Designing a minibinder for a Haladaptatus cupin domain-containing protein

Target sequence: MTDPDPVVRRADDIEYEAVGAAEGMEKGVLIGDEQDAPNFAIRRFTLEPGAEVPEHTNEVEHEQYVLEGEYVVGIDGEEYEVEAGDSLLVPAGVVHWYRNESDVPGAFLCAVPNGDDEIRLV

Starting binder: QPDFTERELREFERLNKRALRANLAARKFPGDERLARRVERLAAEVRAFLRRHPAIRAEYRQLP

A model of the two together, with the target as the first chain:
Amino acid sequence: MTDPDPVVRRADDIEYEAVGAAEGMEKGVLIGDEQDAPNFAIRRFTLEPGAEVPEHTNEVEHEQYVLEGEYVVGIDGEEYEVEAGDSLLVPAGVVHWYRNESDVPGAFLCAVPNGDDEIRLV
Amino acid sequence: QPDFTERELREFERLNKRALRANLAARKFPGDERLARRVERLAAEVRAFLRRHPAIRAEYRQLP
């Protein structure tokens, strides 16, 4: 794998897409495969008021940093109220979900290692 | 416009829920080999289902 070129992406150039299995979530890939990021991708997810993301697992861990708002995250059967400034680790193979029960939009950064991010159960 | 039917989605949701419940149970009781085997079996069933239904796989693949 060749070394990637330096890149700066402007906030207004990020394309957001709805996350189909979720209600009220959009995903923007900030730096990832399209920039030849060698080890991980950084994504930004948004949670509209009332957003619901169903229970699922991922094959890789997700490190997260809450940018905006406050919402609830279920991880491994426990609920956590999170707010802007909080950090999370969702380990690979662990059941989790999100719900924005507030009337304020939420958002978080999510770092994920390169590789398969399939739904799987461990 | 989705490339799957409501019936197919409900079938996936039922299977996936069983798999997720097995996962939670096995983590609550680590070392229980019967629970571990159930997790493995159901995970394999979910993966097989998603291979047959790429449009459903695509929607769930994006979940963080």
């Amino acid at each position: 794998m060749t070394d990637p070129d330096p890149v700066v992406r402007r906030a207004d150039d990020i394309e957001y897409e709805a996350v189909g299995a979720a209600e009220g979530m959009e995903k923007g890939v900030l730096i990832g495969d399209e920039q030849d990021a060698p080890n991980f991708a950084i994504r930004r997810f948004t949670l509209e008021p009332g957003a619901e993301v169903p229970e699922h697992t991922n094959e890789v861990e997700h490190e997260q940093y809450v940018l905006e708002g406050e919402y609830v995250v279920g991880i491994d059967g426990e609920e956590y109220e999170v707010e802007a400034g909080d950090s999370l680790l969702v380990p690979a193979g662990v059941v989790h979900w999100y719900r924005n029960e507030s009337d304020v939009p939420g958002a978080f950064l999510c770092a994920v290692p390169n590789g398969d991010d399939e739904i799987r159960l461990v | 416009q989705p490339d799957f039917t409501e019936r197919e989605l409900r079938e996936f949701e039922r299977l996936n829920k069983r798999a997720l419940r097995a996962n939670l149970a096995a983590r609550k009781f680590p070392g229980d080999e019967r629970l571990a085997r159930r997790v493995e079996r159901l995970a394999a069933e979910v993966r097989a289902f998603l291979r047959r239904h790429p449009a459903i796989r695509a929607e769930y693949r994006q979940l963080p």

All structures here are computed, and each change's effect is inferred from them rather than measured.

Step 1. Q: What happens when the binder takes glutamine in place of Asn23 (helix 1) and aspartate in place of Arg57 (helix 3)? A: The predicted effect is negative, so the starting binder remains the parent sequence. Asn23 hydrogen-bonds to the target's Gly93 backbone and rests against Val95, whereas glutamine only grazes them. Aspartate forfeits Arg57's salt bridge to the target's Glu118. Either loss could be responsible.

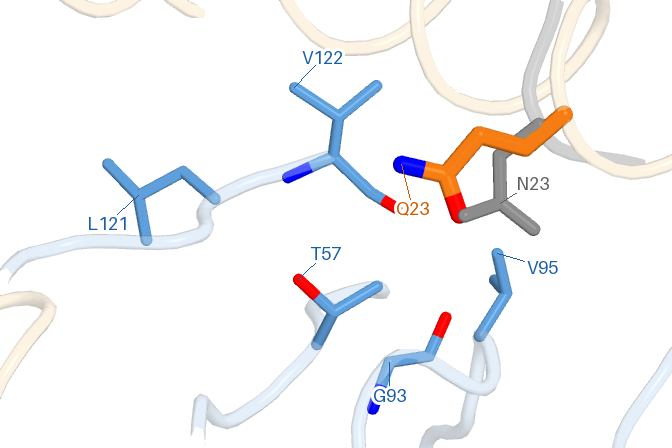
Glutamine replacing Asn23 near target Thr57, Gly93 and Val95, with the old side chain gray, the new orange and the target blue. Each close-up shows one of several predicted models, with close polar atoms joined by dashes; some don't hold up in repeat predictions, and the text doesn't count them.

Step 2. Q: What about asparagine in place of Arg21 (helix 1) and isoleucine in place of Leu50 (helix 2)? A: The calculation disfavors the pair, and it is dropped. Isoleucine gains contact with the target's Leu121, but neutral asparagine cannot keep the salt bridge to Glu55. The binder's Asn23 also loses its contacts, so helix 1 may sit less securely.

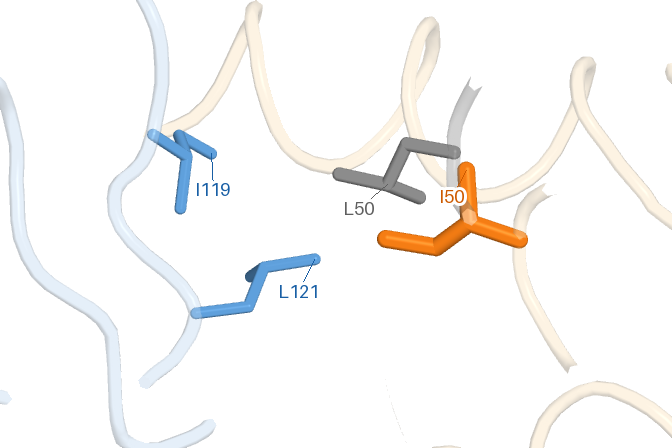
Isoleucine replacing Leu50 near target Ile119 and Leu121.

Step 3. Q: How do alanine in place of Asn16 (helix 1) and glutamate in place of the terminal Pro64 fare? A: The variant is far inferior by the score and is discarded. No reliable pose emerges. Asn16 only brushes the target's Glu55, while Pro64 nestles among its Met25, Phe45, Tyr98 and Phe108. A charged side chain probably suits that hydrophobic pocket poorly.

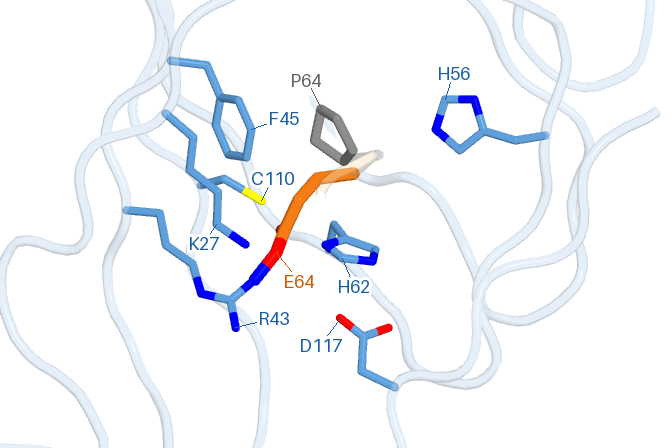
Glutamate replacing Pro64 near target Lys27, Arg43, Phe45 and His62.

Step 4. Q: And tyrosine in place of Arg21, with arginine in place of Pro64? A: This is expected to be a much weaker binder, and the parent sequence stays. Its placement is uncertain. Tyrosine cannot form a salt bridge with the target's Glu55, and arginine is long and charged where the pocket held a compact ring.

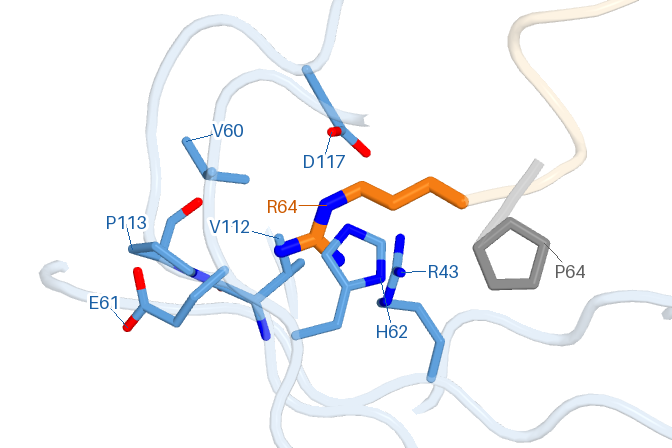
Arginine replacing Pro64, laid onto the earlier pose, near target Arg43, His62 and Asp117.

Step 5. Q: What follows from tyrosine in place of Leu24 (helix 1) and methionine in place of Leu63 (the tail loop)? A: A large negative effect is predicted, and neither is kept. Leu24 lies against the target's Asp76 and Val95, and Leu63 against its Ala21, Pro54 and His56. Both sites may need leucine's shape, though without a dependable pose the cause stays open.

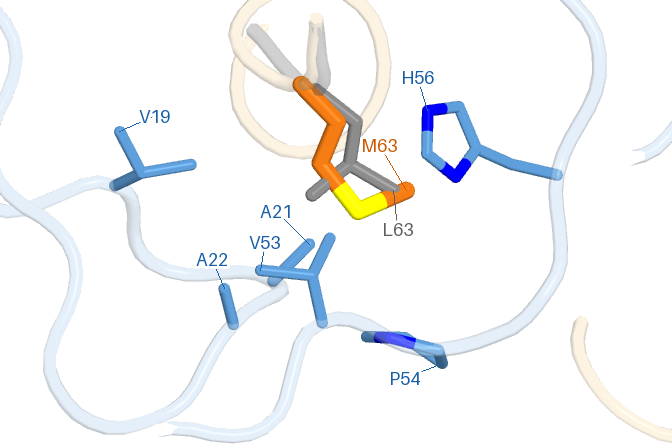
Methionine replacing Leu63 near target Ala21, Pro54 and His56.

Step 6. Q: How does the binder respond to phenylalanine in place of Arg21 and valine in place of Pro64? A: The calculation strongly disfavors both together, so they are set aside. No pose is convincing. The charge that paired with the target's Glu55 is gone, and valine, although hydrophobic, lacks the ring that may orient the binder's end in the pocket.

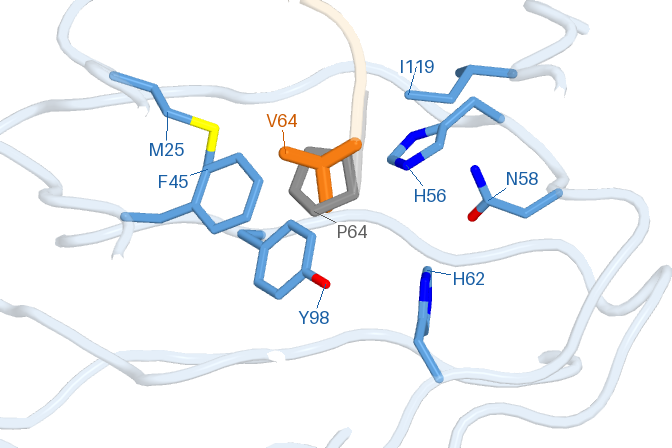
Valine replacing Pro64 near target Met25, Phe45 and Tyr98.

Step 7. Q: What do aspartate in place of Glu59 and phenylalanine in place of Tyr60 do in helix 3? A: They prove far inferior by the score and are dropped. The original residues touch the target's Gly20 and Ala21, respectively. Removing just a methylene and a hydroxyl leaves no trustworthy pose, which those contacts do not readily explain.

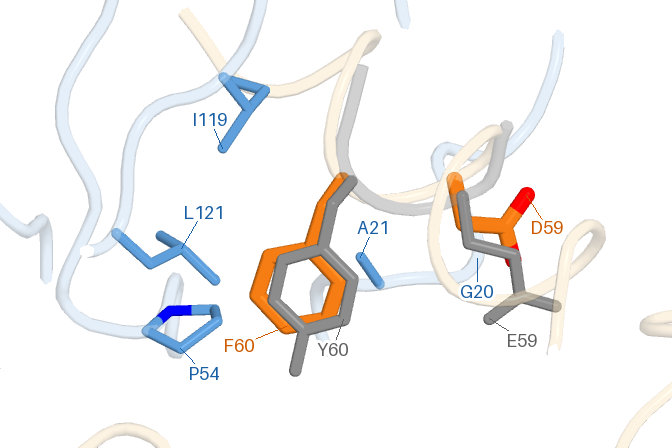
Aspartate and phenylalanine replacing Glu59 and Tyr60 near target Gly20, Ala21 and Pro54.

Step 8. Q: What comes of isoleucine in place of Ala19 (helix 1) and phenylalanine in place of Leu63? A: A much weaker binder is expected, so the parent sequence stands. The complex cannot be placed reliably. Ala19 has no stable target contact, which points tentatively to the aromatic ring fitting badly beside the target's Pro54 and His56.

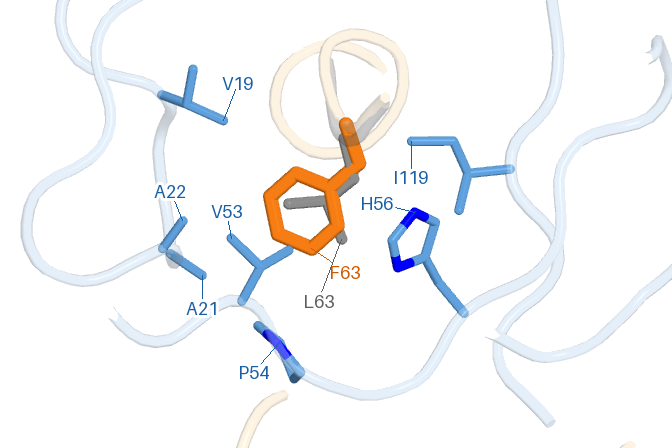
Phenylalanine replacing Leu63 near target Ala21, Pro54 and His56.

Step 9. Q: What about proline in place of Leu24, with phenylalanine in place of Tyr60? A: The predicted effect is strongly negative, and the pair is discarded. No firm pose results. Proline may distort helix 1 where leucine met the target's Asp76 and Val95, but phenylalanine, shared with step 7, could also contribute.

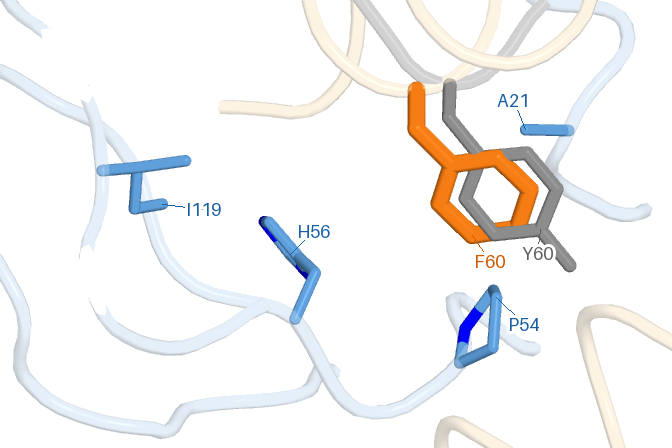
Phenylalanine replacing Tyr60 near target Ala21, Pro54 and Ile119.

Step 10. Q: How do asparagine in place of Arg61 (helix 3) and tryptophan in place of Leu63 compare with the parent sequence? A: They are heavily disfavored by the calculation and are not kept. The pose is unresolved. Asparagine lacks the charge that paired with the target's Glu118, and tryptophan may overfill leucine's site.

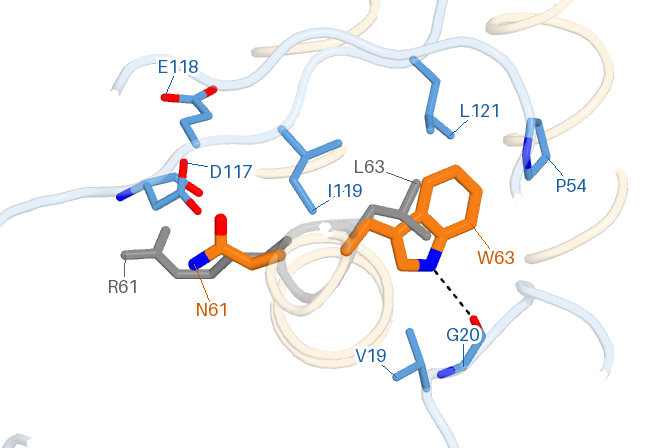
Asparagine and tryptophan replacing Arg61 and Leu63 near target Pro54, Glu118 and Ile119.

Step 11. Q: What happens with methionine in place of Leu20 (helix 1) and arginine in place of Glu40 (helix 2)? A: The variant is expected to be a stronger binder and becomes the parent sequence. Methionine retains leucine's contacts with the target's Glu55, His56 and Val95, and its longer, flexible chain also reaches Thr57 and Leu121. The binder's Asn16 gains a hydrogen bond to the Glu55 backbone. Position 40 has no lasting contact either way, so methionine is the likelier contributor, though it is not tested alone.

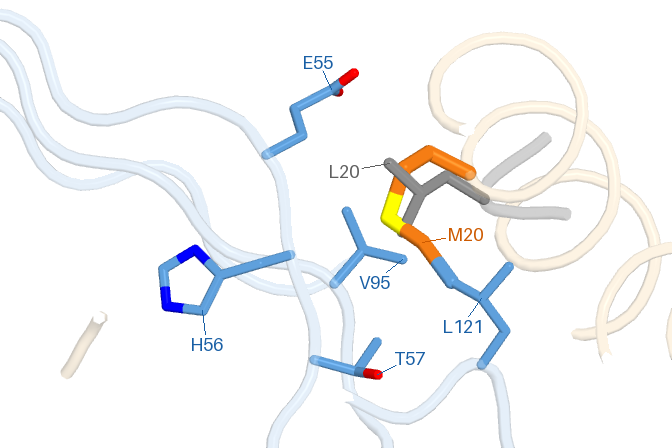
Methionine replacing Leu20 near target Glu55, His56, Thr57, Val95 and Leu121.

Step 12. Q: And valine in place of Ala43 (helix 2), with leucine in place of Pro64? A: The result is far inferior by the score and is dropped. No credible pose remains. Valine adds bulk where alanine meets the target's Leu121, and leucine, like valine at position 64, offers hydrophobicity without proline's rigidity.

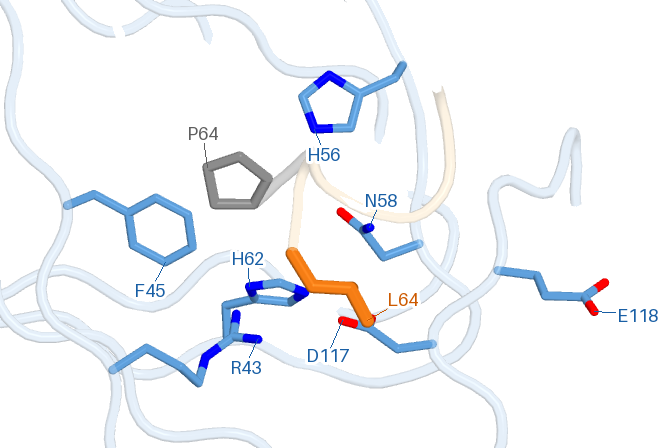
Leucine replacing Pro64, laid onto the earlier pose, near target Arg43, Phe45 and His56.

Step 13. Q: What do tyrosine in place of Arg47 (helix 2) and tryptophan in place of Tyr60 bring? A: The calculation favors them, and both join the parent sequence. Arg47 only skims the target's Val122, whereas tyrosine lies against Leu121 and hydrogen-bonds to its backbone. Tryptophan's broader ring keeps the target's Ala21, Pro54 and Ile119 and adds His56. The binder's Arg61 also regains its salt bridge to Glu118. Either change could account for the gain.

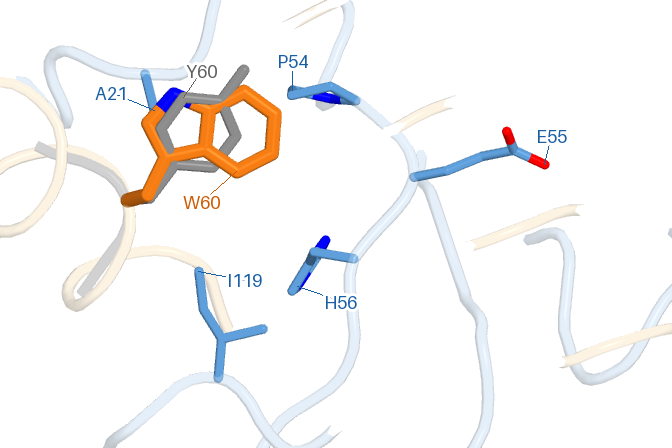
Tryptophan replacing Tyr60 near target Ala21, Pro54, His56 and Ile119.

Step 14. Q: What follows from alanine in place of Leu9 and glutamate in place of Arg10, both in helix 1? A: The predicted effect is positive, and both are carried forward. Neither position holds a target contact before or after. The binder's Arg57 settles against the target's Glu118, while Tyr47 loses its packing against Leu121. These shifts do not clearly explain the improvement.

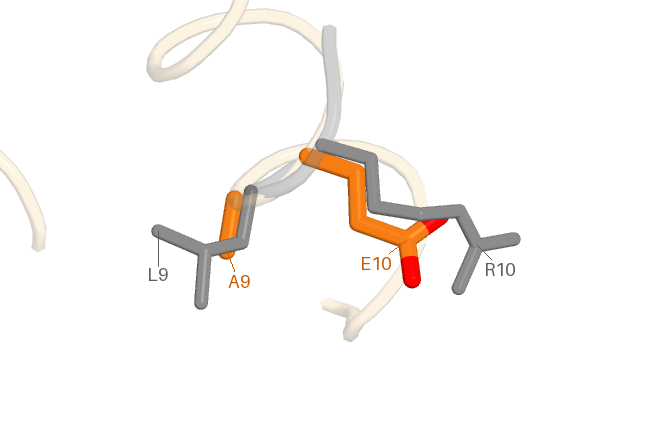
Alanine and glutamate replacing Leu9 and Arg10, with no target residue nearby.

Step 15. Q: How do tyrosine in place of Val39 (helix 2) and glycine in place of Ala55 (helix 3) fare? A: The calculation is roughly indifferent, so the parent sequence stays. Val39 only grazes the target's Leu121 and Val122, and neither new residue makes a stable contact. The binder's Met20, Val46 and Tyr47 lose their links to Leu121, suggesting these are dispensable.

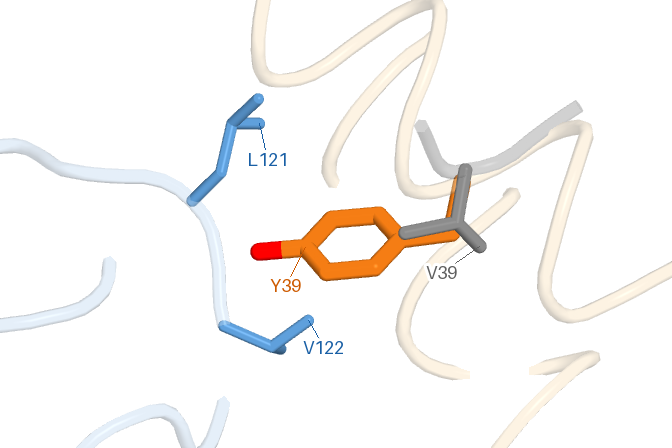
Tyrosine replacing Val39 near target Leu121 and Val122.

Step 16. Q: What about glycine in place of Ala43 and tyrosine in place of Leu63? A: This is expected to be a much weaker binder and is discarded. Its pose is uncertain. Glycine removes the methyl group touching the target's Leu121 and may loosen helix 2, while tyrosine probably fits leucine's site as poorly as the other aromatics.

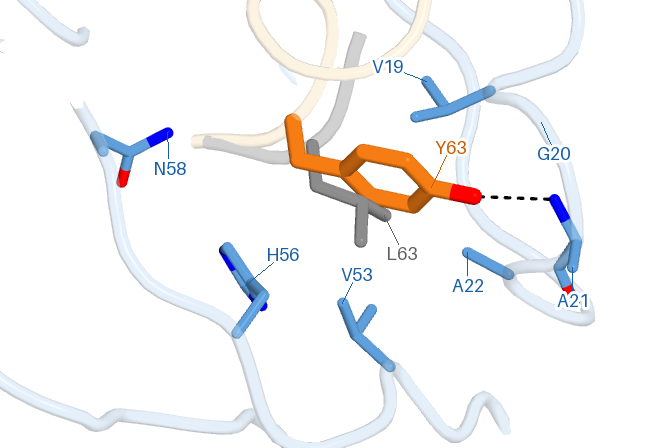
Tyrosine replacing Leu63 near target Ala21, Val53 and His56.

Step 17. Q: What do arginine in place of Ala44 and glutamate in place of Arg51 do in helix 2? A: The predicted effect is negligible, and neither is adopted. Neither position engages the target before or after, which probably explains why altered charges are tolerated.

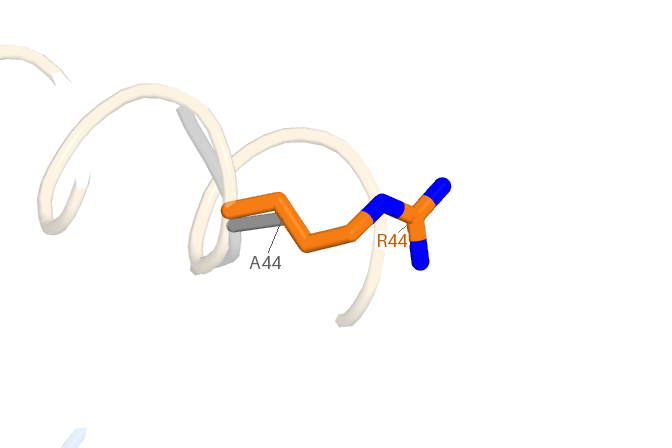
Arginine replacing Ala44, with no target residue nearby.

Step 18. Q: What if tyrosine in place of Val39 accompanies arginine in place of Ala44? A: The variant is about level by the score, leaving the parent sequence unchanged. Neither new side chain holds on to the target. The binder's Met20, Ala43 and Val46 let go of the target's Leu121, again at little apparent cost.

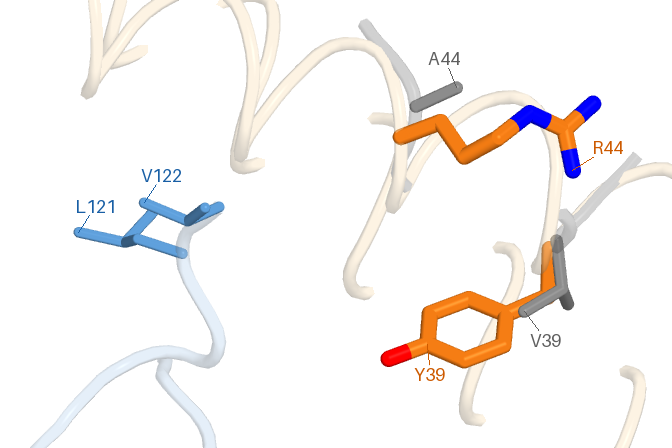
Tyrosine and arginine replacing Val39 and Ala44, shown with target Leu121 and Val122.

Step 19. Q: What comes of phenylalanine in place of Leu42 and isoleucine in place of Tyr47, both in helix 2? A: The calculation strongly disfavors them, and they are dropped. No reliable pose is found. Leu42 only brushes the target's Leu121, and isoleucine cannot supply tyrosine's hydrogen bond to that residue. Step 15 tolerates losing this bond, however, so disturbed packing within the binder may be the cause.

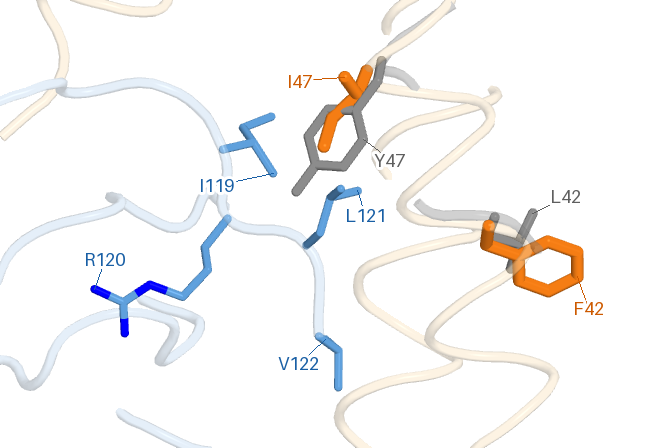
Phenylalanine and isoleucine replacing Leu42 and Tyr47 near target Ile119, Leu121 and Val122.

The best design comes from step 14 and carries Ala9, Glu10, Met20, Arg40, Tyr47 and Trp60. It is far superior to the start by the score, with a confidently predicted interface.

Final binder: QPDFTEREAEEFERLNKRAMRANLAARKFPGDERLARRVRRLAAEVYAFLRRHPAIRAEWRQLP

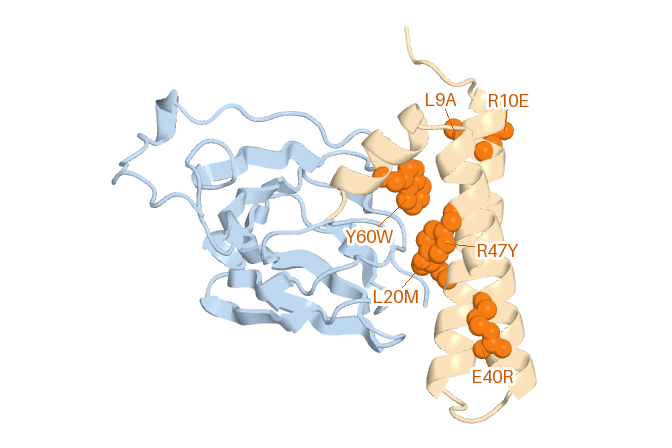
The final complex, with the target pale blue, the binder pale orange and the changed side chains as orange spheres.

For this target, the predictions favor a tail ending in Leu63 and Pro64. Leucine fits against the target's Ala21, Pro54 and His56, and proline fills the pocket of Met25, Phe45, Tyr98 and Phe108. Their backbones hydrogen-bond to the target's Asn58, His56, His96 and Tyr98. Every variant replacing either residue fares far worse, although each also carries a second change.

Around that anchor, the predictions favor hydrophobic Met20 and Leu24 over the target's Val95, a broad aromatic Trp60 against its Ala21, Pro54 and Ile119, and Tyr47 hydrogen-bonding to its Leu121. Arginines at binder positions 27, 57 and 61 suit the target's acidic Asp76, Glu118 and Asp116. Binder positions 39, 44, 51 and 55 appear tolerant. The calculations argue against aromatics or methionine at 63, any of the tested replacements for Pro64, phenylalanine at 60, and giving up the interface arginines.